Sequence edits in a nanobody designed against an IS200/IS605 family transposase

The target is an IS200/IS605 family transposase from Chloroflexota, possibly a single domain of it: MAFWYCYYHFIWSTYQRAPLLEANLEALVHVWIRDKSSALEAEVLAVNGTETHVHVAASVPPKISPAEWVRNVKGFTAHEANSRFPDLLERFRWQSGYGVLTISPRHVDYVVNYVNRQKQHHAENTLNPNFERIALDSDQ

The starting nanobody (VHH) is: QVQLVESGGGLVQPGGRLRLSCAASGFTFSDYVMQWYRQSPGTERELVAAILPDGSYTDYGDSVKGRFTISRDNAKTTVYLEMNSLKPEDTATYYCSAQDNSNFYWGRGTQVTVSS

Computed backbone of the complex, before any changes:
Amino acid sequence: MAFWYCYYHFIWSTYQRAPLLEANLEALVHVWIRDKSSALEAEVLAVNGTETHVHVAASVPPKISPAEWVRNVKGFTAHEANSRFPDLLERFRWQSGYGVLTISPRHVDYVVNYVNRQKQHHAENTLNPNFERIALDSDQ
Amino acid sequence: QVQLVESGGGLVQPGGRLRLSCAASGFTFSDYVMQWYRQSPGTERELVAAILPDGSYTDYGDSVKGRFTISRDNAKTTVYLEMNSLKPEDTATYYCSAQDNSNFYWGRGTQVTVSS
């Protein structure tokens, strides 16, 4: 057992930023993100977003890379969305790629608050560009 | 001030039934997704069931689908889990949880033991 503090902010979007995350599906996707993270021995500190994207602040064990966490969580949630909502939406897909930043321990509360206020930030145009970046070419 | 208090757990024979309740206070219950999770020793917590704030949709883990039913009474600020056809593998601590856009809360859990 190692001592570690490994905190991340993750962001990713729906395929072509389609507004697929309507209120009911969004709520369940957030449930599924927490469930899958728990199965990976990770802890979600905050999850929120809009109809087109998701932010997650999380503590992830060093044995799990950020890429592995994202792959598992995106794969699981897309599968669950299509299984549970086969007729409500066109086939649910995430956009390939994601953004990740490490969070220093002193900034965890700031990032958690930023994630929890996502809908307000979008409504008030108070976004922090550093937390909104998604890599285009990681789609490959 | 946020409290989630589970009750209704116990010892039951295989094929038996139990009804879990979770009384909630300290938040606007009708704004929250309510959930049941479970955890057996040596395993991670897993989602058992979820119900949207207005009760319009329910979701279940594959291993309990068809046997368990989640419901809510927003006037009583209580969520329920009806468990039928219980199996030894359903033995776990069952946790109530509540989630909205900004918050996630856990209850303390109630033990369910299914053994012959």

The site is a largely helical face of the target that includes N24, L28, V31, W32, R34, D35, R84 and N116, together with loop residue F85 and a strand from L45 to N48. Numbering is sequential along each chain and follows no antibody scheme. All structures and binding effects described here are computed, not measured.

At the start, the binder's CDR2 lies against target N24, L28, W32, R84 and F85, while CDR3 reaches R34, N48, N116 and K119. CDR1 and framework residues cover target V31 and D35. Each trial edits the best binder so far, called the reference, and is compared with it.

Trial 1 combines L to I at position 52, S to G at position 56 and N to Y at position 101, and is predicted to be strongly deleterious. In the reference, L52 rests against target N24 and L28, S56 grazes N24, and N101 lies by target K119 with its backbone hydrogen-bonded to N48. The variant cannot be placed reliably on the target. Altered branching, a looser CDR2 backbone or a bulky ring in CDR3 could each be responsible.

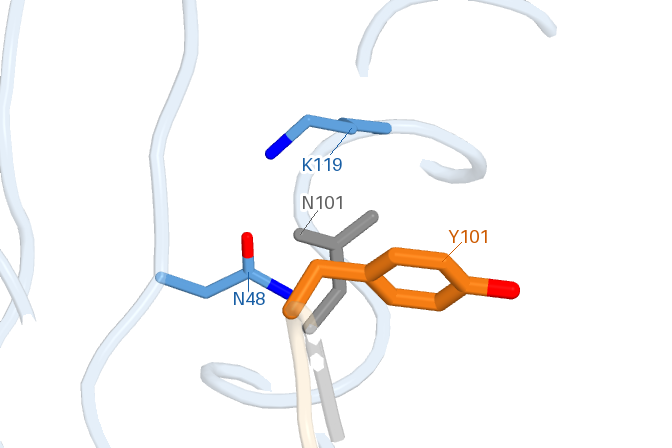
N to Y at position 101 beside target N48 and K119, laid onto the reference pose, with the old side chain gray, the new one orange and target residues blue. These views use one predicted model apiece and draw its polar contacts as dashes; a bond that most other predictions lack is treated as absent in the text.

Trial 2, S to L at position 102 in CDR3, is predicted to be deleterious. The serine hydrogen-bonds to target N116 through both its backbone and its hydroxyl. Leucine is larger and has no hydroxyl, which may explain why the variant has no dependable binding position.

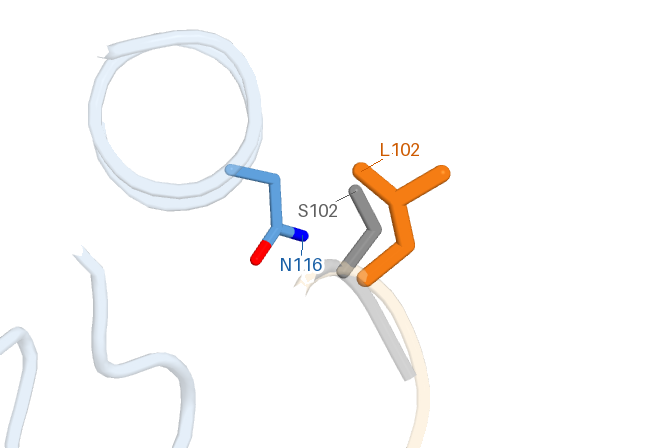
S to L at position 102, with target N116.

In trial 3, S to R at position 102 also has a deleterious predicted effect. Arginine can donate hydrogen bonds, but much farther from the backbone than serine does. The placement is again uncertain, suggesting that the spot beside target N116 needs small size as well as polarity.

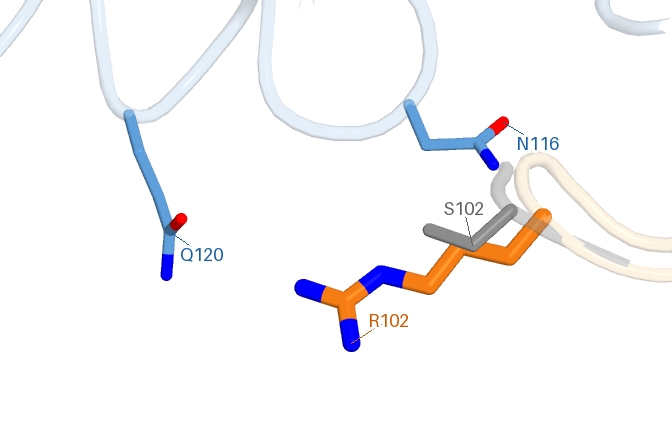
S to R at position 102, with target N116 and Q120.

Trial 4 makes three CDR2 edits, L to Q at position 52, Y to E at position 57 and D to N at position 59, with a strongly deleterious predicted result. The reference covers target N24, L28 and F85 with L52 and Y57, while D59 forms a salt bridge with target R84 and a hydrogen bond with W32. No clear binding mode remains. Polar side chains may suit the L28 and F85 surface poorly, but the edits cannot be judged separately.

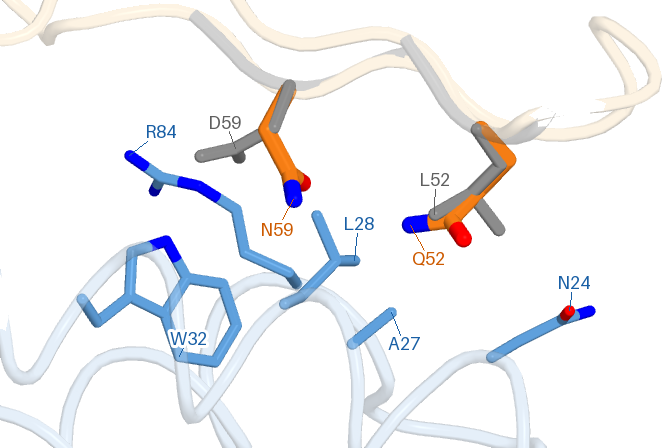
D to N at position 59 and L to Q at position 52, laid onto the reference pose near target N24, L28, W32 and R84.

For trial 5, D to Q at position 59, the prediction is strongly deleterious. Glutamine removes the charge that pairs with target R84 and lengthens the side chain by one carbon. The model cannot settle on a complex, so the cause is open, although the extra length could misplace the polar group between target W32 and R84.

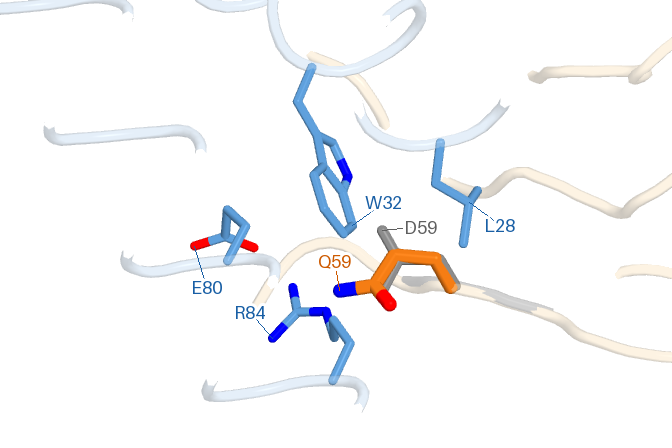
D to Q at position 59, laid onto the reference pose among target L28, W32, E80 and R84.

Trial 6 pairs Y to H at position 57 with D to M at position 59 and is predicted to be strongly deleterious. Histidine offers a smaller ring to target N24 and F85, and methionine cannot reproduce the aspartate's polar bonds to W32 and R84. Either change could underlie the poorly defined complex.

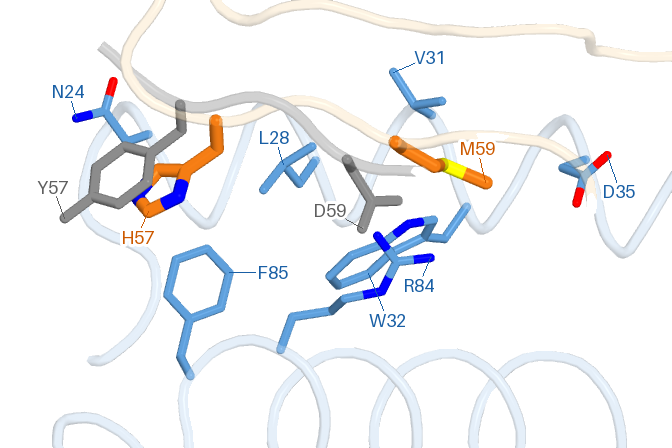
D to M at position 59 and Y to H at position 57, with target N24, W32, R84 and F85.

In trial 7, D to S at position 59 and S to E at position 102 together prove strongly deleterious in the prediction. Serine may be too short to engage target R84, while glutamate brings length and charge to the spot beside target N116. Both ends of the interface change, and the binder's placement becomes unreliable.

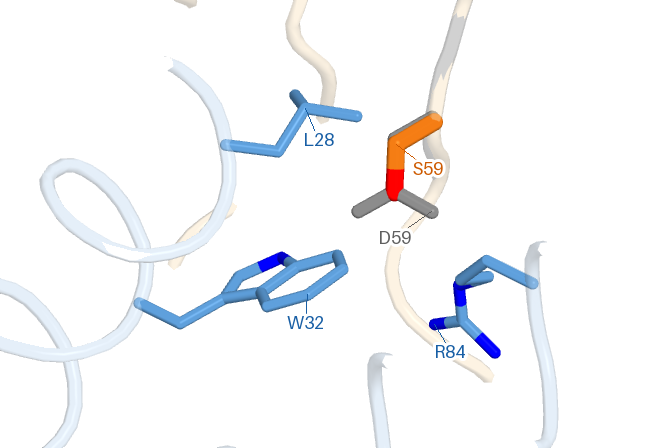
D to S at position 59, laid onto the reference pose near target L28, W32 and R84.

Trial 8 introduces Y to K at position 57 and F to Y at position 104, and the pair is predicted to be beneficial. K57 gives up the tyrosine's contact with target N24 but keeps F85, lies along R84 and hydrogen-bonds to the R84 backbone. Y104 rests against target R34 as the phenylalanine did, and framework E44 loses contact with target A39. The new hydrogen bond may help, although neither edit is tested alone. This variant becomes the reference.

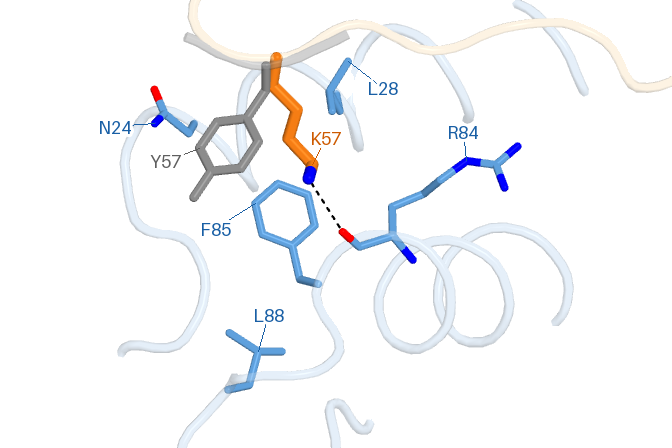
Y to K at position 57, with target N24, L28, R84 and F85.

Trial 9, N to Q at position 101 with Y to A at position 104, is predicted to be strongly deleterious. The first edit lengthens a residue whose backbone bonds to target N48, and the second removes the ring that covers target R34. Either could unsettle CDR3, and the model finds no trustworthy arrangement.

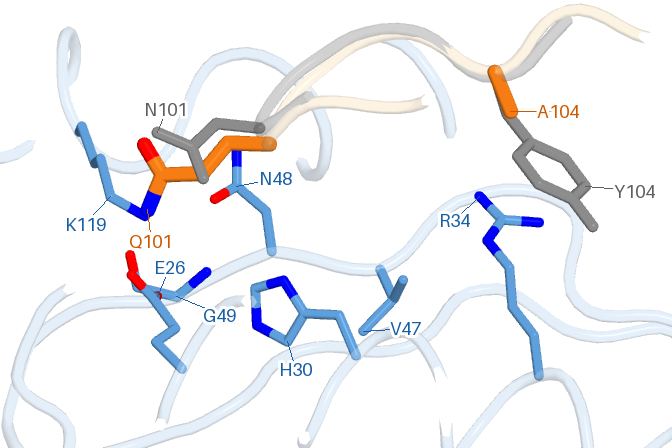
N to Q at position 101 and Y to A at position 104, laid onto the reference pose near target R34, N48 and K119.

Trial 10 repeats S to L at position 102 on the new reference, where its predicted effect is strongly deleterious. The serine still hydrogen-bonds to target N116, and replacing it again leaves the complex ill defined. The edits at positions 57 and 104 do not appear to relax this requirement.

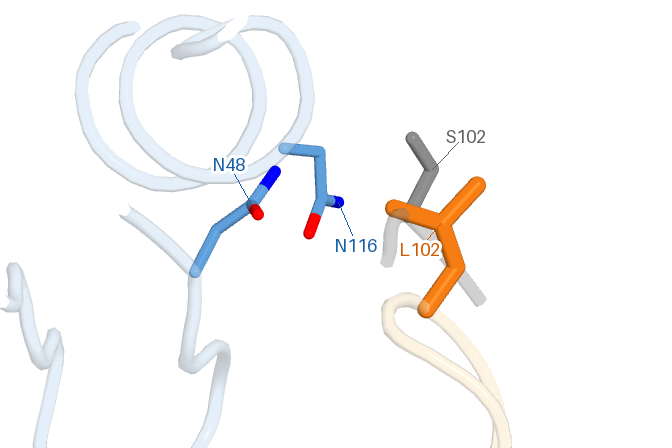
S to L at position 102, with target N48 and N116.

Trial 11 tests Y to D at position 104, which is predicted to be strongly deleterious. An aspartate could in principle pair with target R34, yet the variant has no convincing pose. A broad aromatic face against the arginine probably matters more here than an opposite charge.

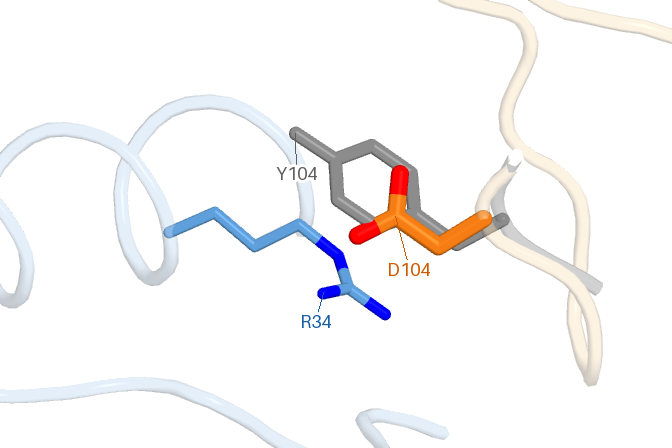
Y to D at position 104, laid onto the reference pose beside target R34.

Trial 12 combines Q to L at position 35, K to Q at position 57 and N to S at position 103, with a beneficial predicted effect. L35 in CDR1 keeps the contact with target V31, now as a hydrophobic pairing. Q57 exchanges the R84 contacts for target N24 and retains F85. S103 brushes target R34, whereas the asparagine had no stable partner.

Elsewhere, framework Y37 gains a hydrogen bond to target D35, and L52 reaches target A27. Framework E44 leaves the like-charged target E41, and R45 loses a backbone bond to target S38. This pattern suggests a small shift of the whole binder that cannot be assigned to one edit. All three edits are carried forward.

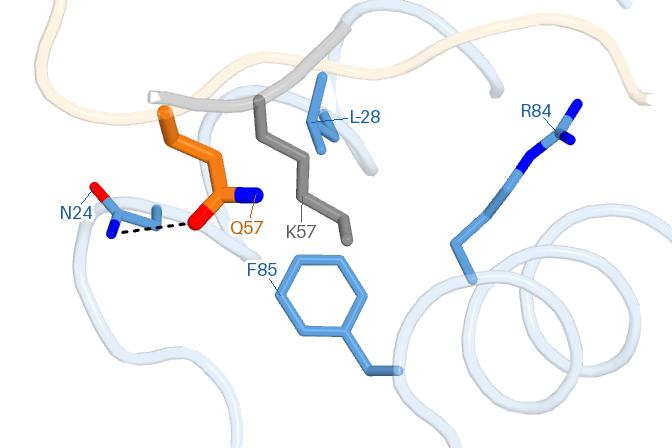
K to Q at position 57, with target N24, L28, R84 and F85.

In trial 13, L to F at position 52 and Q to F at position 57 are predicted to be strongly deleterious. L52 fits against target N24, A27 and L28, and Q57 meets N24 and F85. Two rigid rings may crowd this part of the helix, but without a credible model of the complex this remains a guess.

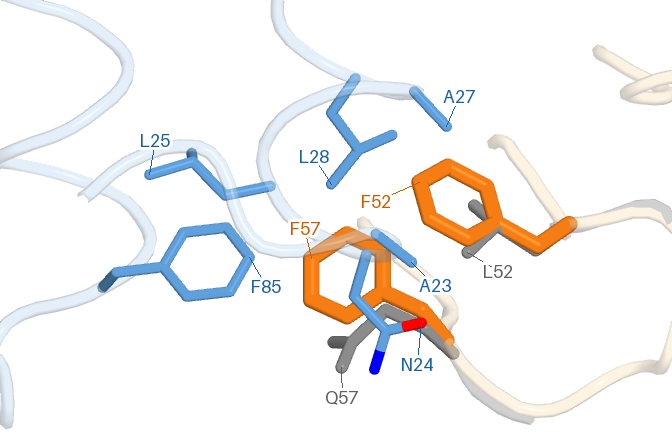
L to F at position 52 and Q to F at position 57, laid onto the reference pose near target N24, A27, L28 and F85.

Trial 14 applies Q to W at position 99, N to W at position 101 and S to L at position 102, and the predicted outcome is strongly deleterious. In the current reference, Q99 hydrogen-bonds to target R34, and N101 bonds to R34 through its backbone and to the target V47 backbone through both backbone and side chain. S102 touches target A46 and bonds to N116. Bulky, largely nonpolar replacements probably disrupt this close polar network, and the binder is no longer placed with confidence.

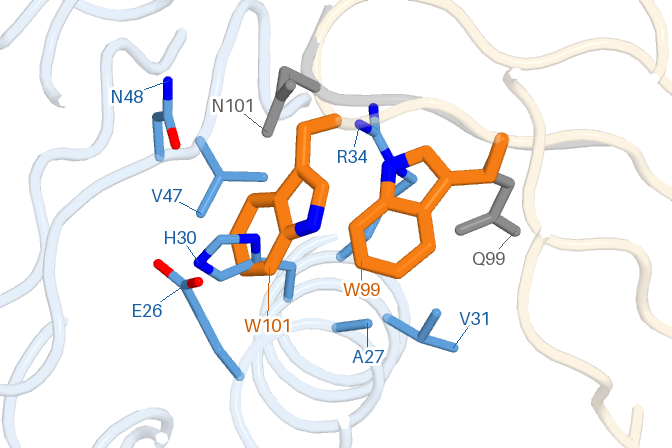
N to W at position 101 and Q to W at position 99, laid onto the reference pose near target H30, R34, V47 and N48.

Trial 15 restores two starting residues, Q to Y at position 57 and Y to F at position 104, and is predicted to be beneficial. Y57 adds target L28 to the contacts with N24 and F85. F104 stays against target R34 but lacks the tyrosine's hydrogen bond to E43. Binder L52 loses contact with L28, and S56 and Q99 lose hydrogen bonds to target N24 and R34, respectively, so the contacts do not clearly explain the gain. The new reference differs from the start only by L35 and S103, indicating that one or both are favorable.

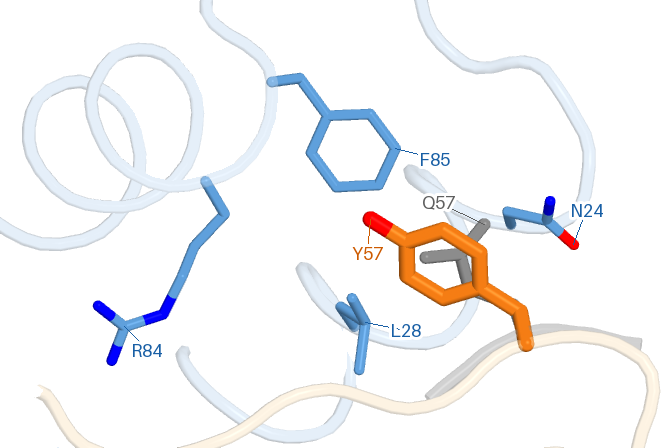
Q to Y at position 57, with target N24, L28, R84 and F85.

Trial 16, D to N at position 59, is predicted to be beneficial. The asparagine keeps the contacts with target L28 and R84 and trades the salt bridge for a hydrogen bond to the R84 backbone. The backbone of framework L47 also gains a bond to R84, and Q99 regains its bond to target R34. A neutral amide of the same length as aspartate apparently suits this spot, and the charge is dispensable in this background. The edit is retained, although it was also part of the deleterious combination in trial 4.

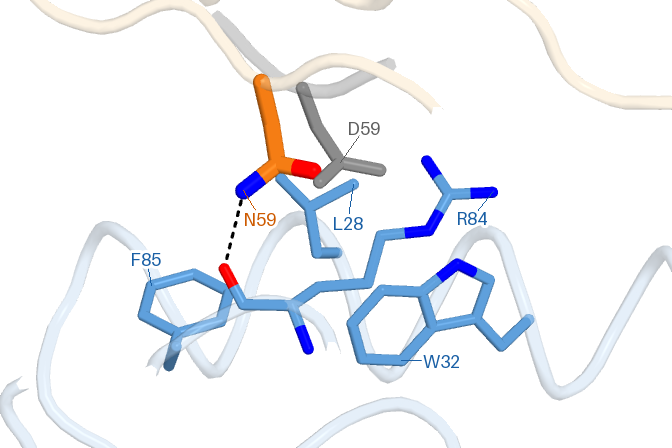
D to N at position 59, with target L28, W32, R84 and F85.

Trial 17 pairs N to L at position 59 with N to V at position 101 and is predicted to be strongly deleterious. L59 adds contact with target W32 but loses the bond to the R84 backbone. V101 keeps its backbone bonds to target R34 and V47 and its contact with N48, and it reaches N116, but the side-chain bond to V47 is gone. The bonds from binder L47 to R84 and from Q99 to R34 also disappear, as does the contact of S102 with target A46. The added nonpolar contact seems a poor exchange for these hydrogen bonds.

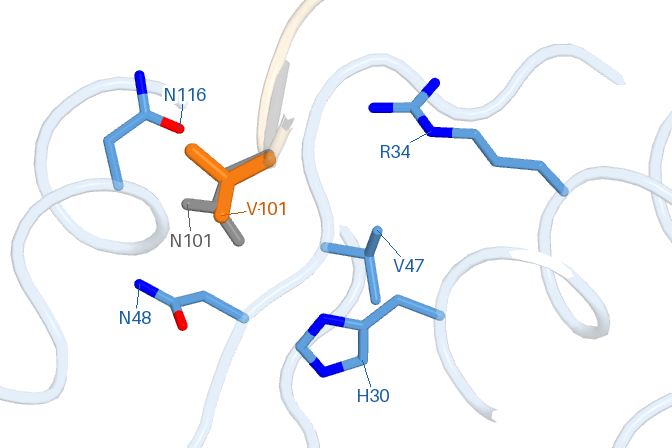
N to V at position 101, with target R34, V47, N48 and N116.

The best design overall comes from trial 16 and carries Q to L at position 35, D to N at position 59 and N to S at position 103. Its interface is modelled with confidence, and it is predicted to be a large improvement on the start.

Its sequence is: QVQLVESGGGLVQPGGRLRLSCAASGFTFSDYVMLWYRQSPGTERELVAAILPDGSYTNYGDSVKGRFTISRDNAKTTVYLEMNSLKPEDTATYYCSAQDNSSFYWGRGTQVTVSS

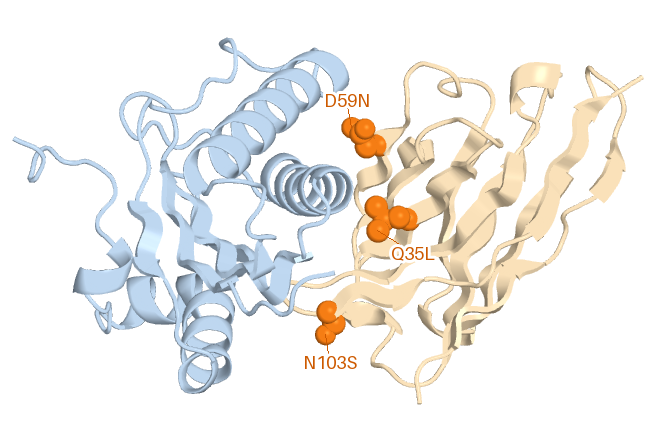
The final complex, with the target pale blue, the binder pale orange and the side chains that differ from the start as orange spheres.

Against this target, the predictions favor short polar side chains at binder positions 59, 101 and 102. These are asparagine at 59 for the target R84 backbone, asparagine at 101 for the V47 backbone, and serine at 102 for N116. Target R34 is best met by an aromatic ring at 104 and by hydrogen bonds from Q99 and the CDR3 backbone. The favored design also sets L35 against target V31, Y37 against D35, L52 against N24 and A27, and Y57 against N24 and F85. Position 57 appears more tolerant, since lysine and glutamine also occur in beneficial variants.

The single edits argue against glutamine at 59, leucine or arginine at 102, and aspartate at 104. With less certainty, because the edits came in combination, the predictions also disfavor replacing L52 or N101 and placing a nonpolar side chain at 59.